A minibinder against the sulfur reduction protein DsrE

A small alanine near the end of a helix marks this site on DsrE, a sulfur reduction protein from Chloroflexota. Its side chain is only a methyl group, so a binder's helices can lie close against it. All structures and binding changes here come from computation, and none was measured in the lab.

The target sequence is: MSEAYKVIFHLDDYNSKRMGLTFSNIVNLFDDMSDENLEVELLVNGPAVKAFTKSNMHVLERVQQLAALGVDILLCRNALRVHGILHKDLPAEVEVVSSGVGWLVRRQAEDWIYIRP

The starting binder, of 63 residues in three helices, is: VALSESEIKALLILVELLRKGKASPEQVEYVFAMLAKMREDGTYRAYREKRREWFRRRARRRR

A model of the two together, with the target as the first chain:
């Protein structure tokens, strides 16, 4: 069975430099490995979820950019609750998972490559 | 109204070109327009599932 490269990026800090680097690394991955089959996820937990509302136009544009590349963007439900972010505040392009840490554990057990920029 | 099967296939071919840096400006504009349509009509989730299936199938055929 032919396998894709499966990569999960982890963004857990509400920090513009860390967020920008994470977005850029994902875009660069597709450029560098354009001949490969890639499955890419971005898992967002902790304070970083605060950036991923549709009212934050800068991050919304980056979310739409990643969606155009076919990246799945996953936000931790527990983090959303802690920070008072409602489902209706989220862009259509993001998905909510029940536990960010649990998702990371399962993906790593499934041999996804973990990258925390 | 949801995108037709043929529209989704055309979109996913363009996503592949976009990933490779080979999409024309018109093709890039089309991809963003279709994503915006799916945001407005609430069909992005269904598209995402079809996209996952598309790339899994292509992985099996690449060799």
């Amino acid at each position: 069975m032919s396998e894709a490269y499966k990569v999960i990026f982890h963004l857990d800090d509400y920090n513009s430099k860390r967020m920008g680097l994470t977005f850029s690394n994902i875009v660069n991955l597709f450029d560098d490995m354009s001949d490969e089959n890639l499955e890419v996820e971005l898992l967002v937990n902790g304070p970083a979820v605060k950036a991923f509302t549709k009212s934050n136009m800068h991050v919304l544009e980056r979310v739409q950019q990643l969606a155009a590349l076919g990246v799945d963007i996953l936000l931790c439900r527990n983090a959303l609750r802690v920070h008072g972010i409602l489902h209706k505040d989220l862009p259509a392009e993001v998905e909510v998972v029940s536990s960010g840490v649990g998702w990371l554990v399962r993906r790593q057990a499934e041999d996804w490559i973990y990258i925390r920029p | 109204v949801a995108l037709s099967e043929s529209e989704i296939k055309a979109l996913l071919i363009l996503v592949e070109l976009l990933r490779k840096g080979k999409a024309s400006p018109e093709q890039v504009e089309y991809v963003f327009a279709m994503l915006a349509k799916m945001r407005e009509d609430g069909t992005y989730r269904a598209y995402r599932e079809k996209r996952r299936e598309w790339f899994r199938r292509r992985a099996r055929r690449r060799r």

That alanine is the target's A68, and the binder's L18, V31, F32 and L35 gather around it. The first binder helix also reaches the target's F30, S34, L38 and L69, while the second and third face its acidic D72, E93 and E95. Each mutant is made from, and compared with, the best design so far, called the template. Every change is to the binder.

What does R39A do? In the second helix, R39 touches the target's Q64 and A92 and forms a salt bridge with E93. The change is predicted to weaken binding greatly. The binder settles in a different pose, where A39 has no steady contact, so this particular template may rely on the arginine to hold its position.

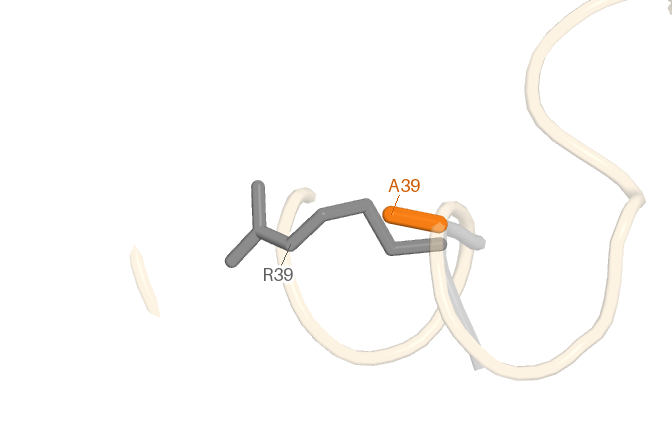
R39A on superposed binders, with no target residue near enough to draw; close-ups show old side chains in gray, new ones in orange and target residues in blue. These views use one predicted model apiece and draw its polar contacts as dashes; the discussion ignores those that don't recur across predictions.

How does F32L/Y44D/R52F fare? The binder's F32 lies against the target's Q64, Q65 and A68, Y44 against E93, and R52 pairs with D72 and E95. This mutant is expected to be a much weaker binder and cannot be placed with confidence. It shrinks a packing group, puts an acid near an acid and removes a positive charge. Any of these could be responsible.

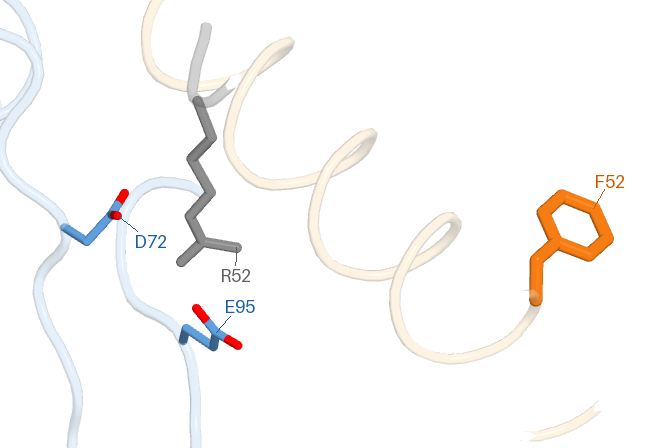
R52F overlaid on the template's pose, with the target's D72 and E95.

What follows from R19V? In the first helix, R19 rests against the target's F30 and L69 and hydrogen-bonds to the backbone of L38 and L69. The modelled interaction gets far weaker, and no reliable pose emerges. Valine probably lacks both the reach and the hydrogen-bond donors needed to meet those backbone carbonyls.

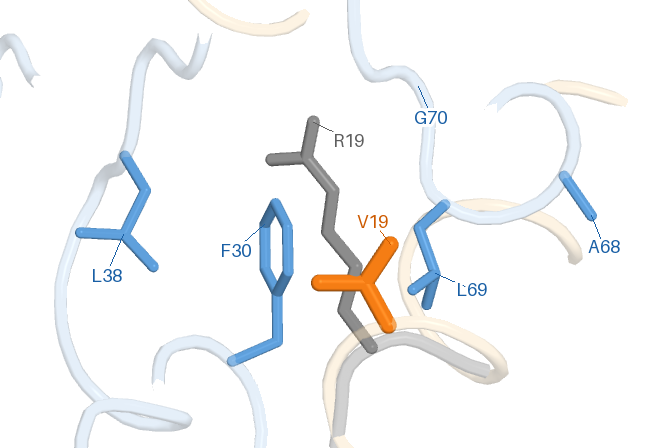
R19V overlaid on the template's pose, with the target's F30, L38, A68, L69 and G70.

Does F55M make a difference? F55, in the third helix, has no steady contact with the target. Predicted binding is essentially unchanged. Methionine makes no steady contact either, and although the binder's Y44 now also touches the target's A92, that brings no evident benefit.

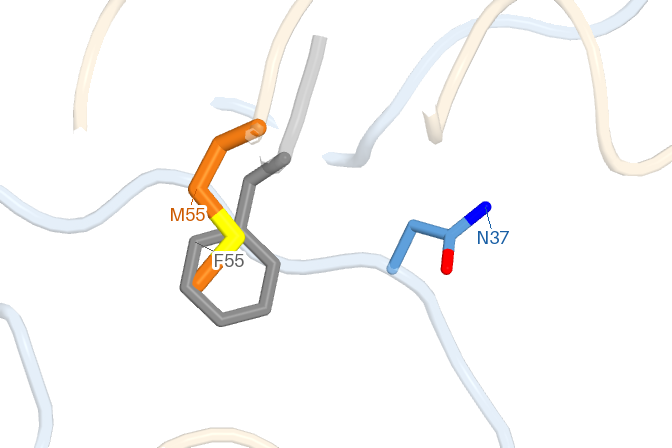
F55M near the target's N37.

What about R19L/R51L/R60A? Besides R19 and its backbone hydrogen bonds, this involves R51, which lies against the target's G70 and pairs with D72, and R60, which has no steady partner. The combination is predicted to diminish binding sharply, leaving the pose uncertain. Leucine can make neither hydrogen bonds nor salt bridges with its side chain. The loss of R19 may be enough, so the importance of R51 stays unresolved.

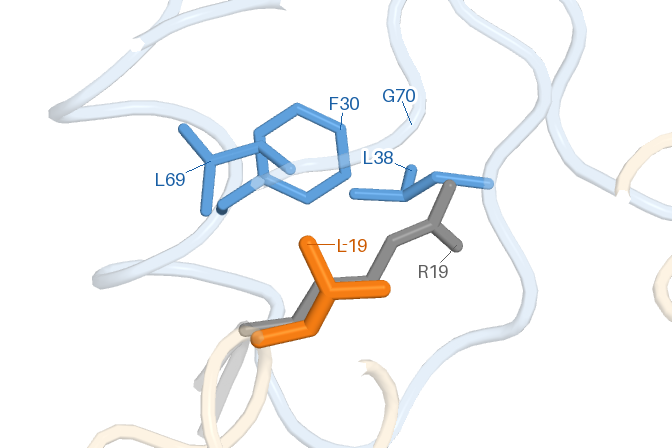
R19L overlaid on the template's pose, with the target's F30, L38, L69 and G70.

How does R19Y compare, with a ring in place of the arginine that reaches the target's F30, L38 and L69? A much weaker binder is expected, with no dependable placement. Tyrosine is large and can donate a hydrogen bond, but its rigid ring and lone hydroxyl apparently cannot replace a flexible chain tipped with several donors.

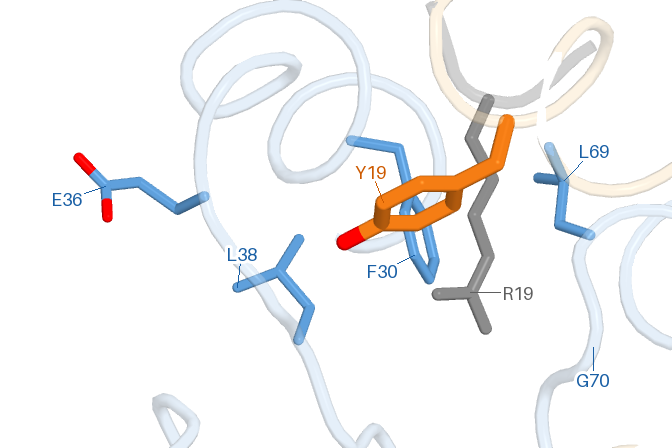
R19Y overlaid on the template's pose, with the target's F30, E36, L38, L69 and G70.

What is the effect of L18H? L18, in the first helix, sits against the target's A68 and L69. The change is predicted to strengthen binding, and this mutant becomes the template. Histidine keeps the same partners, while the binder's R19 gains a hydrogen bond to the backbone of the target's G70 and Y44 gains contact with A92. A flat, more polar ring may suit this helix end, where carbonyls tend to be exposed, and let the binder seat differently.

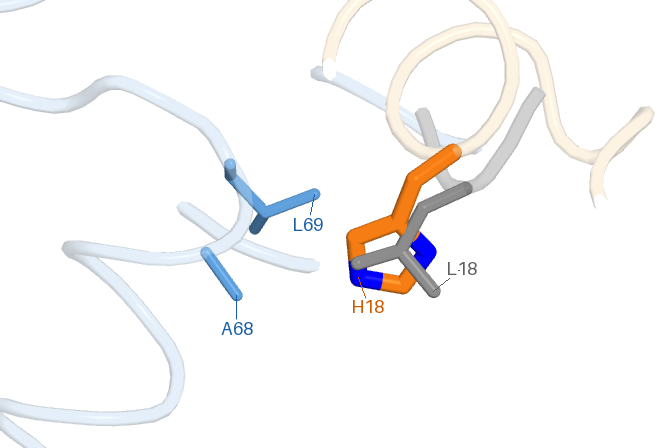
L18H beside the target's A68 and L69.

Does the charge reversal R63E matter? R63, the binder's last residue, only grazes the target's E3. The modelled interaction stays about the same. The glutamate brushes the target's M1 instead, and this loose end probably contributes little with either charge.

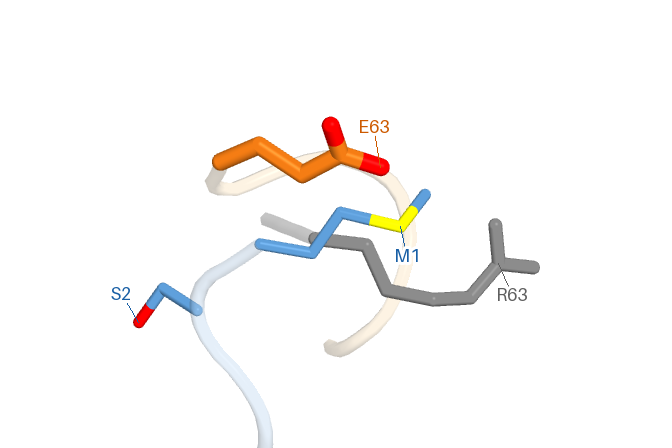
R63E on superposed binders, with the target's M1 and S2.

What comes of V15I/K20R/R39A? The binder's V15 lightly touches the target's A68, L69 and G70, and K20 hydrogen-bonds to the backbone of S34. R39 contacts A92 and forms its salt bridge with E93. Together the changes are predicted to boost binding, and all three join H18 in the template.

I15 stays in light contact, R20 keeps the S34 bond and adds one to the target's N37, and A39 merely skims A92 and E93. The branched tip of R20 may help by bridging that stretch of the target, but no single change can be credited. R39A was very costly in the starting design, so its effect evidently depends on the rest of the binder.

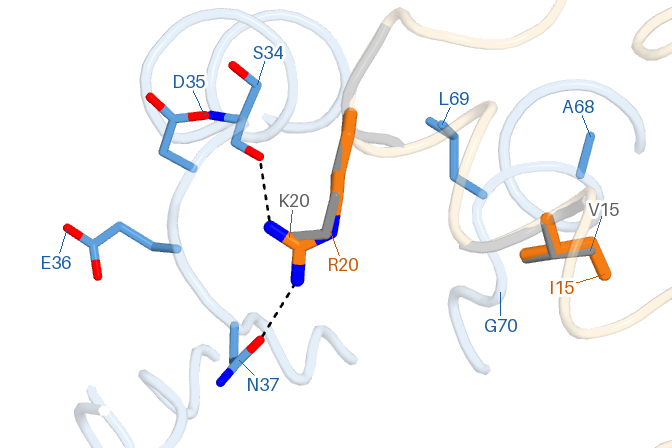
K20R and V15I with the target's S34, D35, E36, N37, A68, L69 and G70.

Where does S6A/A10R/R61L lead? S6 and A10 in the first helix and R61 in the third all lack steady target contacts. Binding is predicted to hold level. The replacements find no partners either, which probably explains why moving a charge between these positions matters so little.

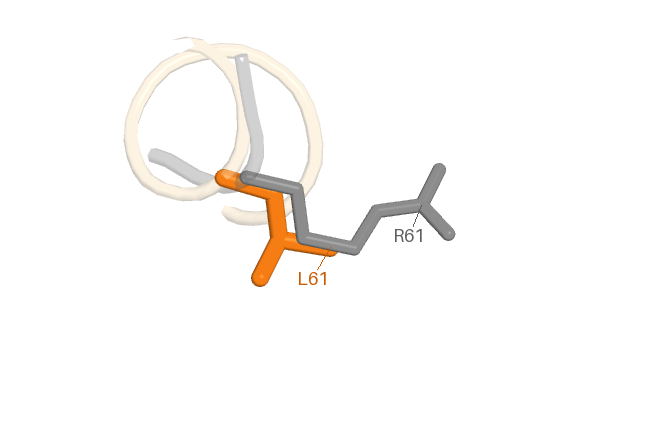
R61L, with no target residue close enough to be drawn.

And E29A? E29 lies in the second helix and makes no steady contact with the target. The modelled interaction becomes much weaker, and the binder has no trustworthy pose. Interface contacts do not explain this. The glutamate might support the binder's own structure or charge balance.

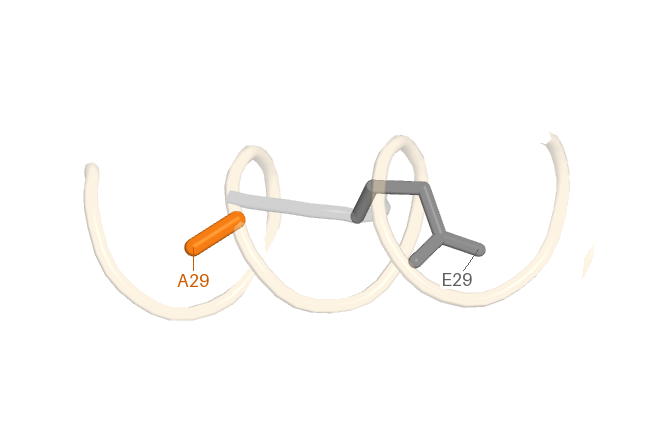
E29A, with no target residue in drawing range.

What does F32Y bring? In this template, F32 presses against the target's Q65 and A68. The mutant is expected to be a far weaker binder, and its position is uncertain. Only a hydroxyl has been added, which suggests that the fit is close or that a polar group goes unsatisfied here.

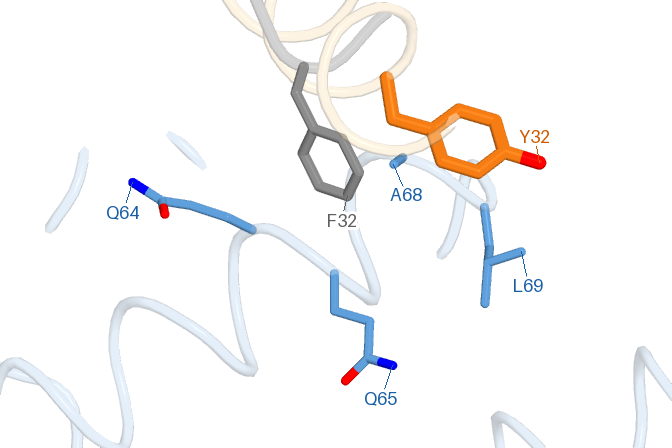
F32Y overlaid on the template's pose, with the target's Q64, Q65, A68 and L69.

How does the binder respond to R48A? From the third helix, R48 lies along the target's E95 and forms a salt bridge with it. The change is predicted to weaken binding severely, and no convincing pose remains. Alanine offers neither charge nor reach, and the nearby R52 apparently cannot make up for it.

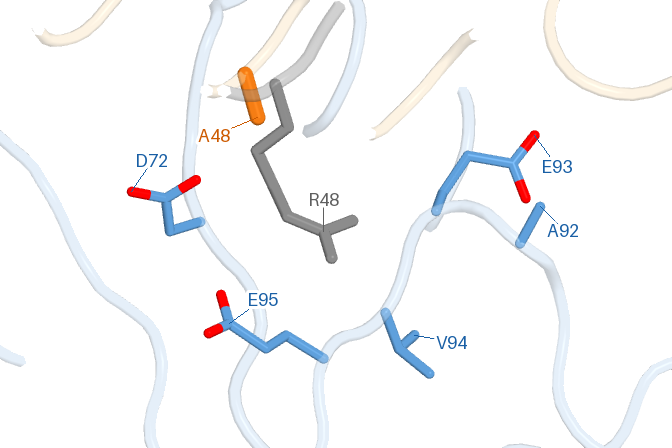
R48A overlaid on the template's pose, with the target's D72, A92, E93, V94 and E95.

What happens with A10L/R20K/Y30E? The binder's A10 and Y30 have no steady contacts, whereas R20 hydrogen-bonds to the target's N37 and the backbone of S34. Predicted binding is about the same. L10 and E30 find no partners, and K20 only brushes S34. Unless the other changes compensate, the hydrogen bonds of R20 are dispensable, which cautions against crediting them with the earlier gain.

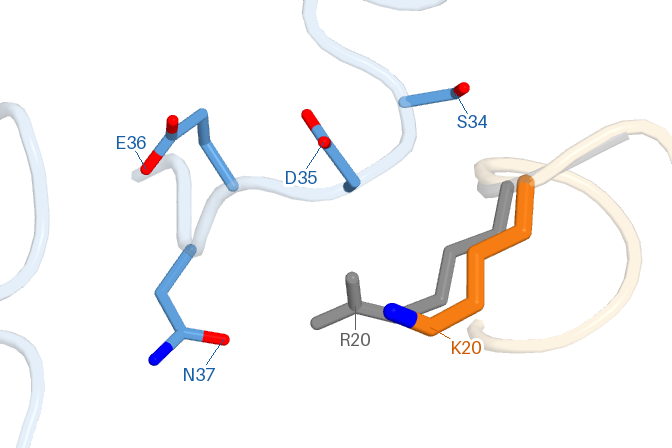
R20K with the target's S34, D35, E36 and N37.

What does D41S do? D41, late in the second helix, has no steady target partner. The change is predicted to diminish binding greatly, with no reliable placement. Again the contacts give no explanation, though the aspartate may help organize the turn into the third helix.

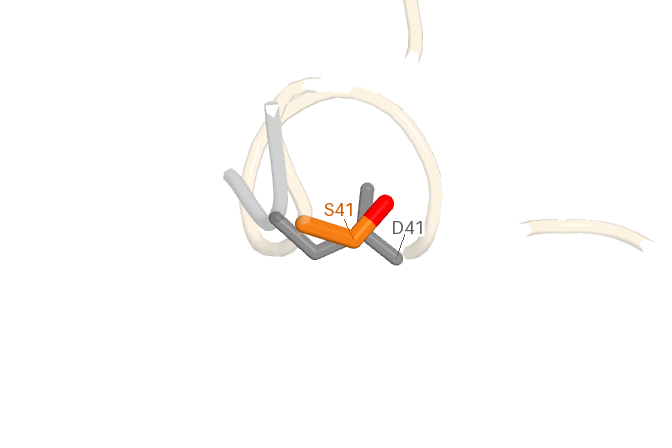
D41S overlaid on the template's pose, with no target residue near enough to draw.

How does R19Y/L35F/Y44F turn out? R19 holds the target's F30, L38 and L69, L35 sits against A67 and A68, and Y44 covers A92 and E93. The modelled interaction gets far weaker, and the pose is in doubt. R19Y alone did much the same to the starting design, so it may suffice here, and neither phenylalanine can be judged separately.

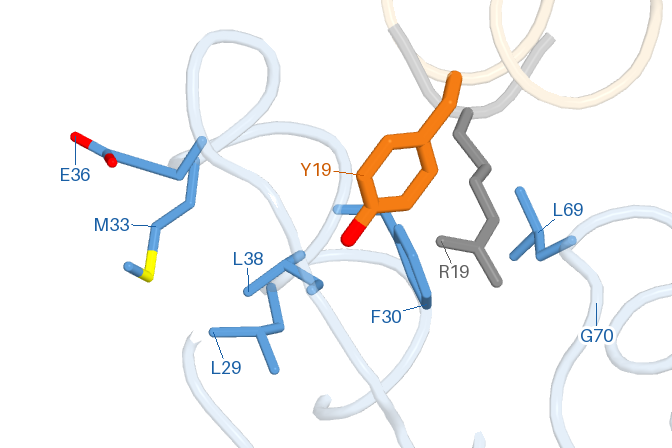
R19Y overlaid on the template's pose, with the target's L29, F30, M33, E36, L38, L69 and G70.

What of H18K/R19Q/R48A? H18 touches the target's A68 and L69, R19 bonds to the backbone of L38 and L69, and R48 pairs with E95. This mutant is expected to be a much weaker binder. It adopts another pose, in which none of the new residues makes steady contact. R48A was very costly alone, and glutamine is probably too short to replace R19, so little can be concluded about K18.

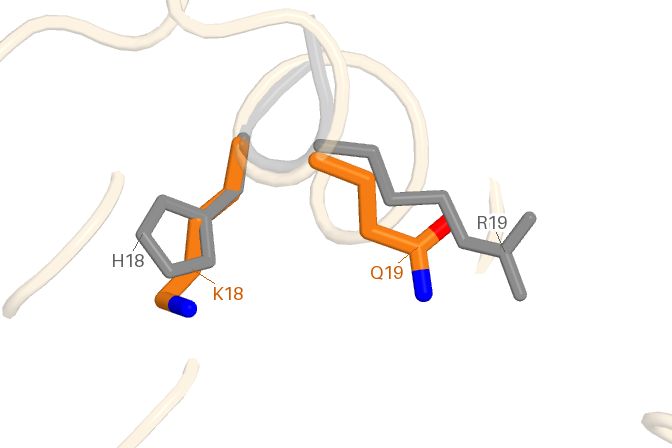
R19Q and H18K on superposed binders, with no target residue in drawing range.

What does S6A do by itself? S6, early in the first helix, has no steady target contact. Binding is predicted to stay much as it is. Alanine makes no contact either, and its usual preference for helices brings no apparent advantage.

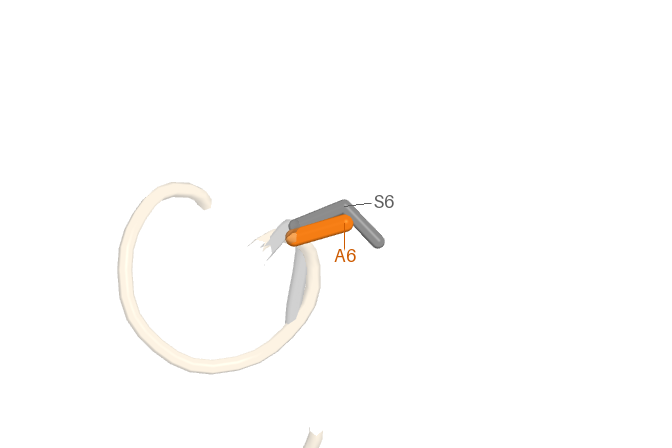
S6A, with no target residue near enough to draw.

Does W54Y alter anything? W54 belongs to the third helix and has no steady partner on the target. The modelled interaction is about as strong as before. Tyrosine also stays off the interface, and either ring seems acceptable here.

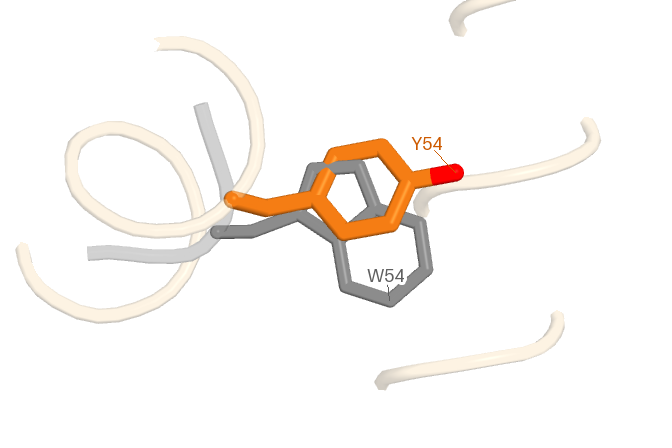
W54Y, with no target residue close enough to be drawn.

The best design overall carries V15I/L18H/K20R/R39A. It is expected to be a much stronger binder than the starting design, and its interface is predicted with confidence.

Its sequence is: VALSESEIKALLILIELHRRGKASPEQVEYVFAMLAKMAEDGTYRAYREKRREWFRRRARRRR

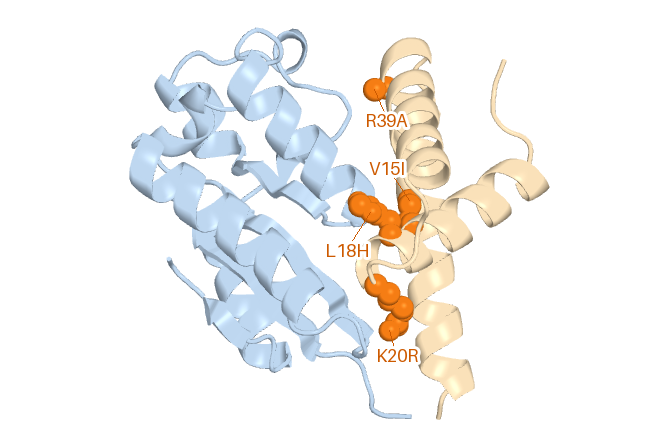
The whole final complex, with the target in pale blue, the binder in pale orange and the side chains that differ from the start as orange spheres.

The predictions favor a binder that packs closely around the target's A68 and L69 and is held on both sides by arginines. Position 19 wants arginine, lying against the target's F30 and donating hydrogen bonds to the backbone of L38 and L69. At position 18 histidine is favored over leucine, and at 32 phenylalanine over tyrosine. The binder's V31 and L35 complete this packing, though neither was changed alone.

Toward the target's acidic D72 and E95, the predictions favor long, positive side chains. The evidence is direct for R48, while R51 and R52 were changed only alongside other residues, as was Y44, which covers the target's A92 and E93. Position 20 appears to accept arginine or lysine, and alanine at 39 is tolerated only in the later background.

The changes to avoid, by these predictions, are replacing R19, stripping the side chain from R48 and adding a hydroxyl to F32. The binder's E29 and D41 are also best kept, despite having no steady target contact, whereas positions 6, 54, 55 and 63 leave room for variation.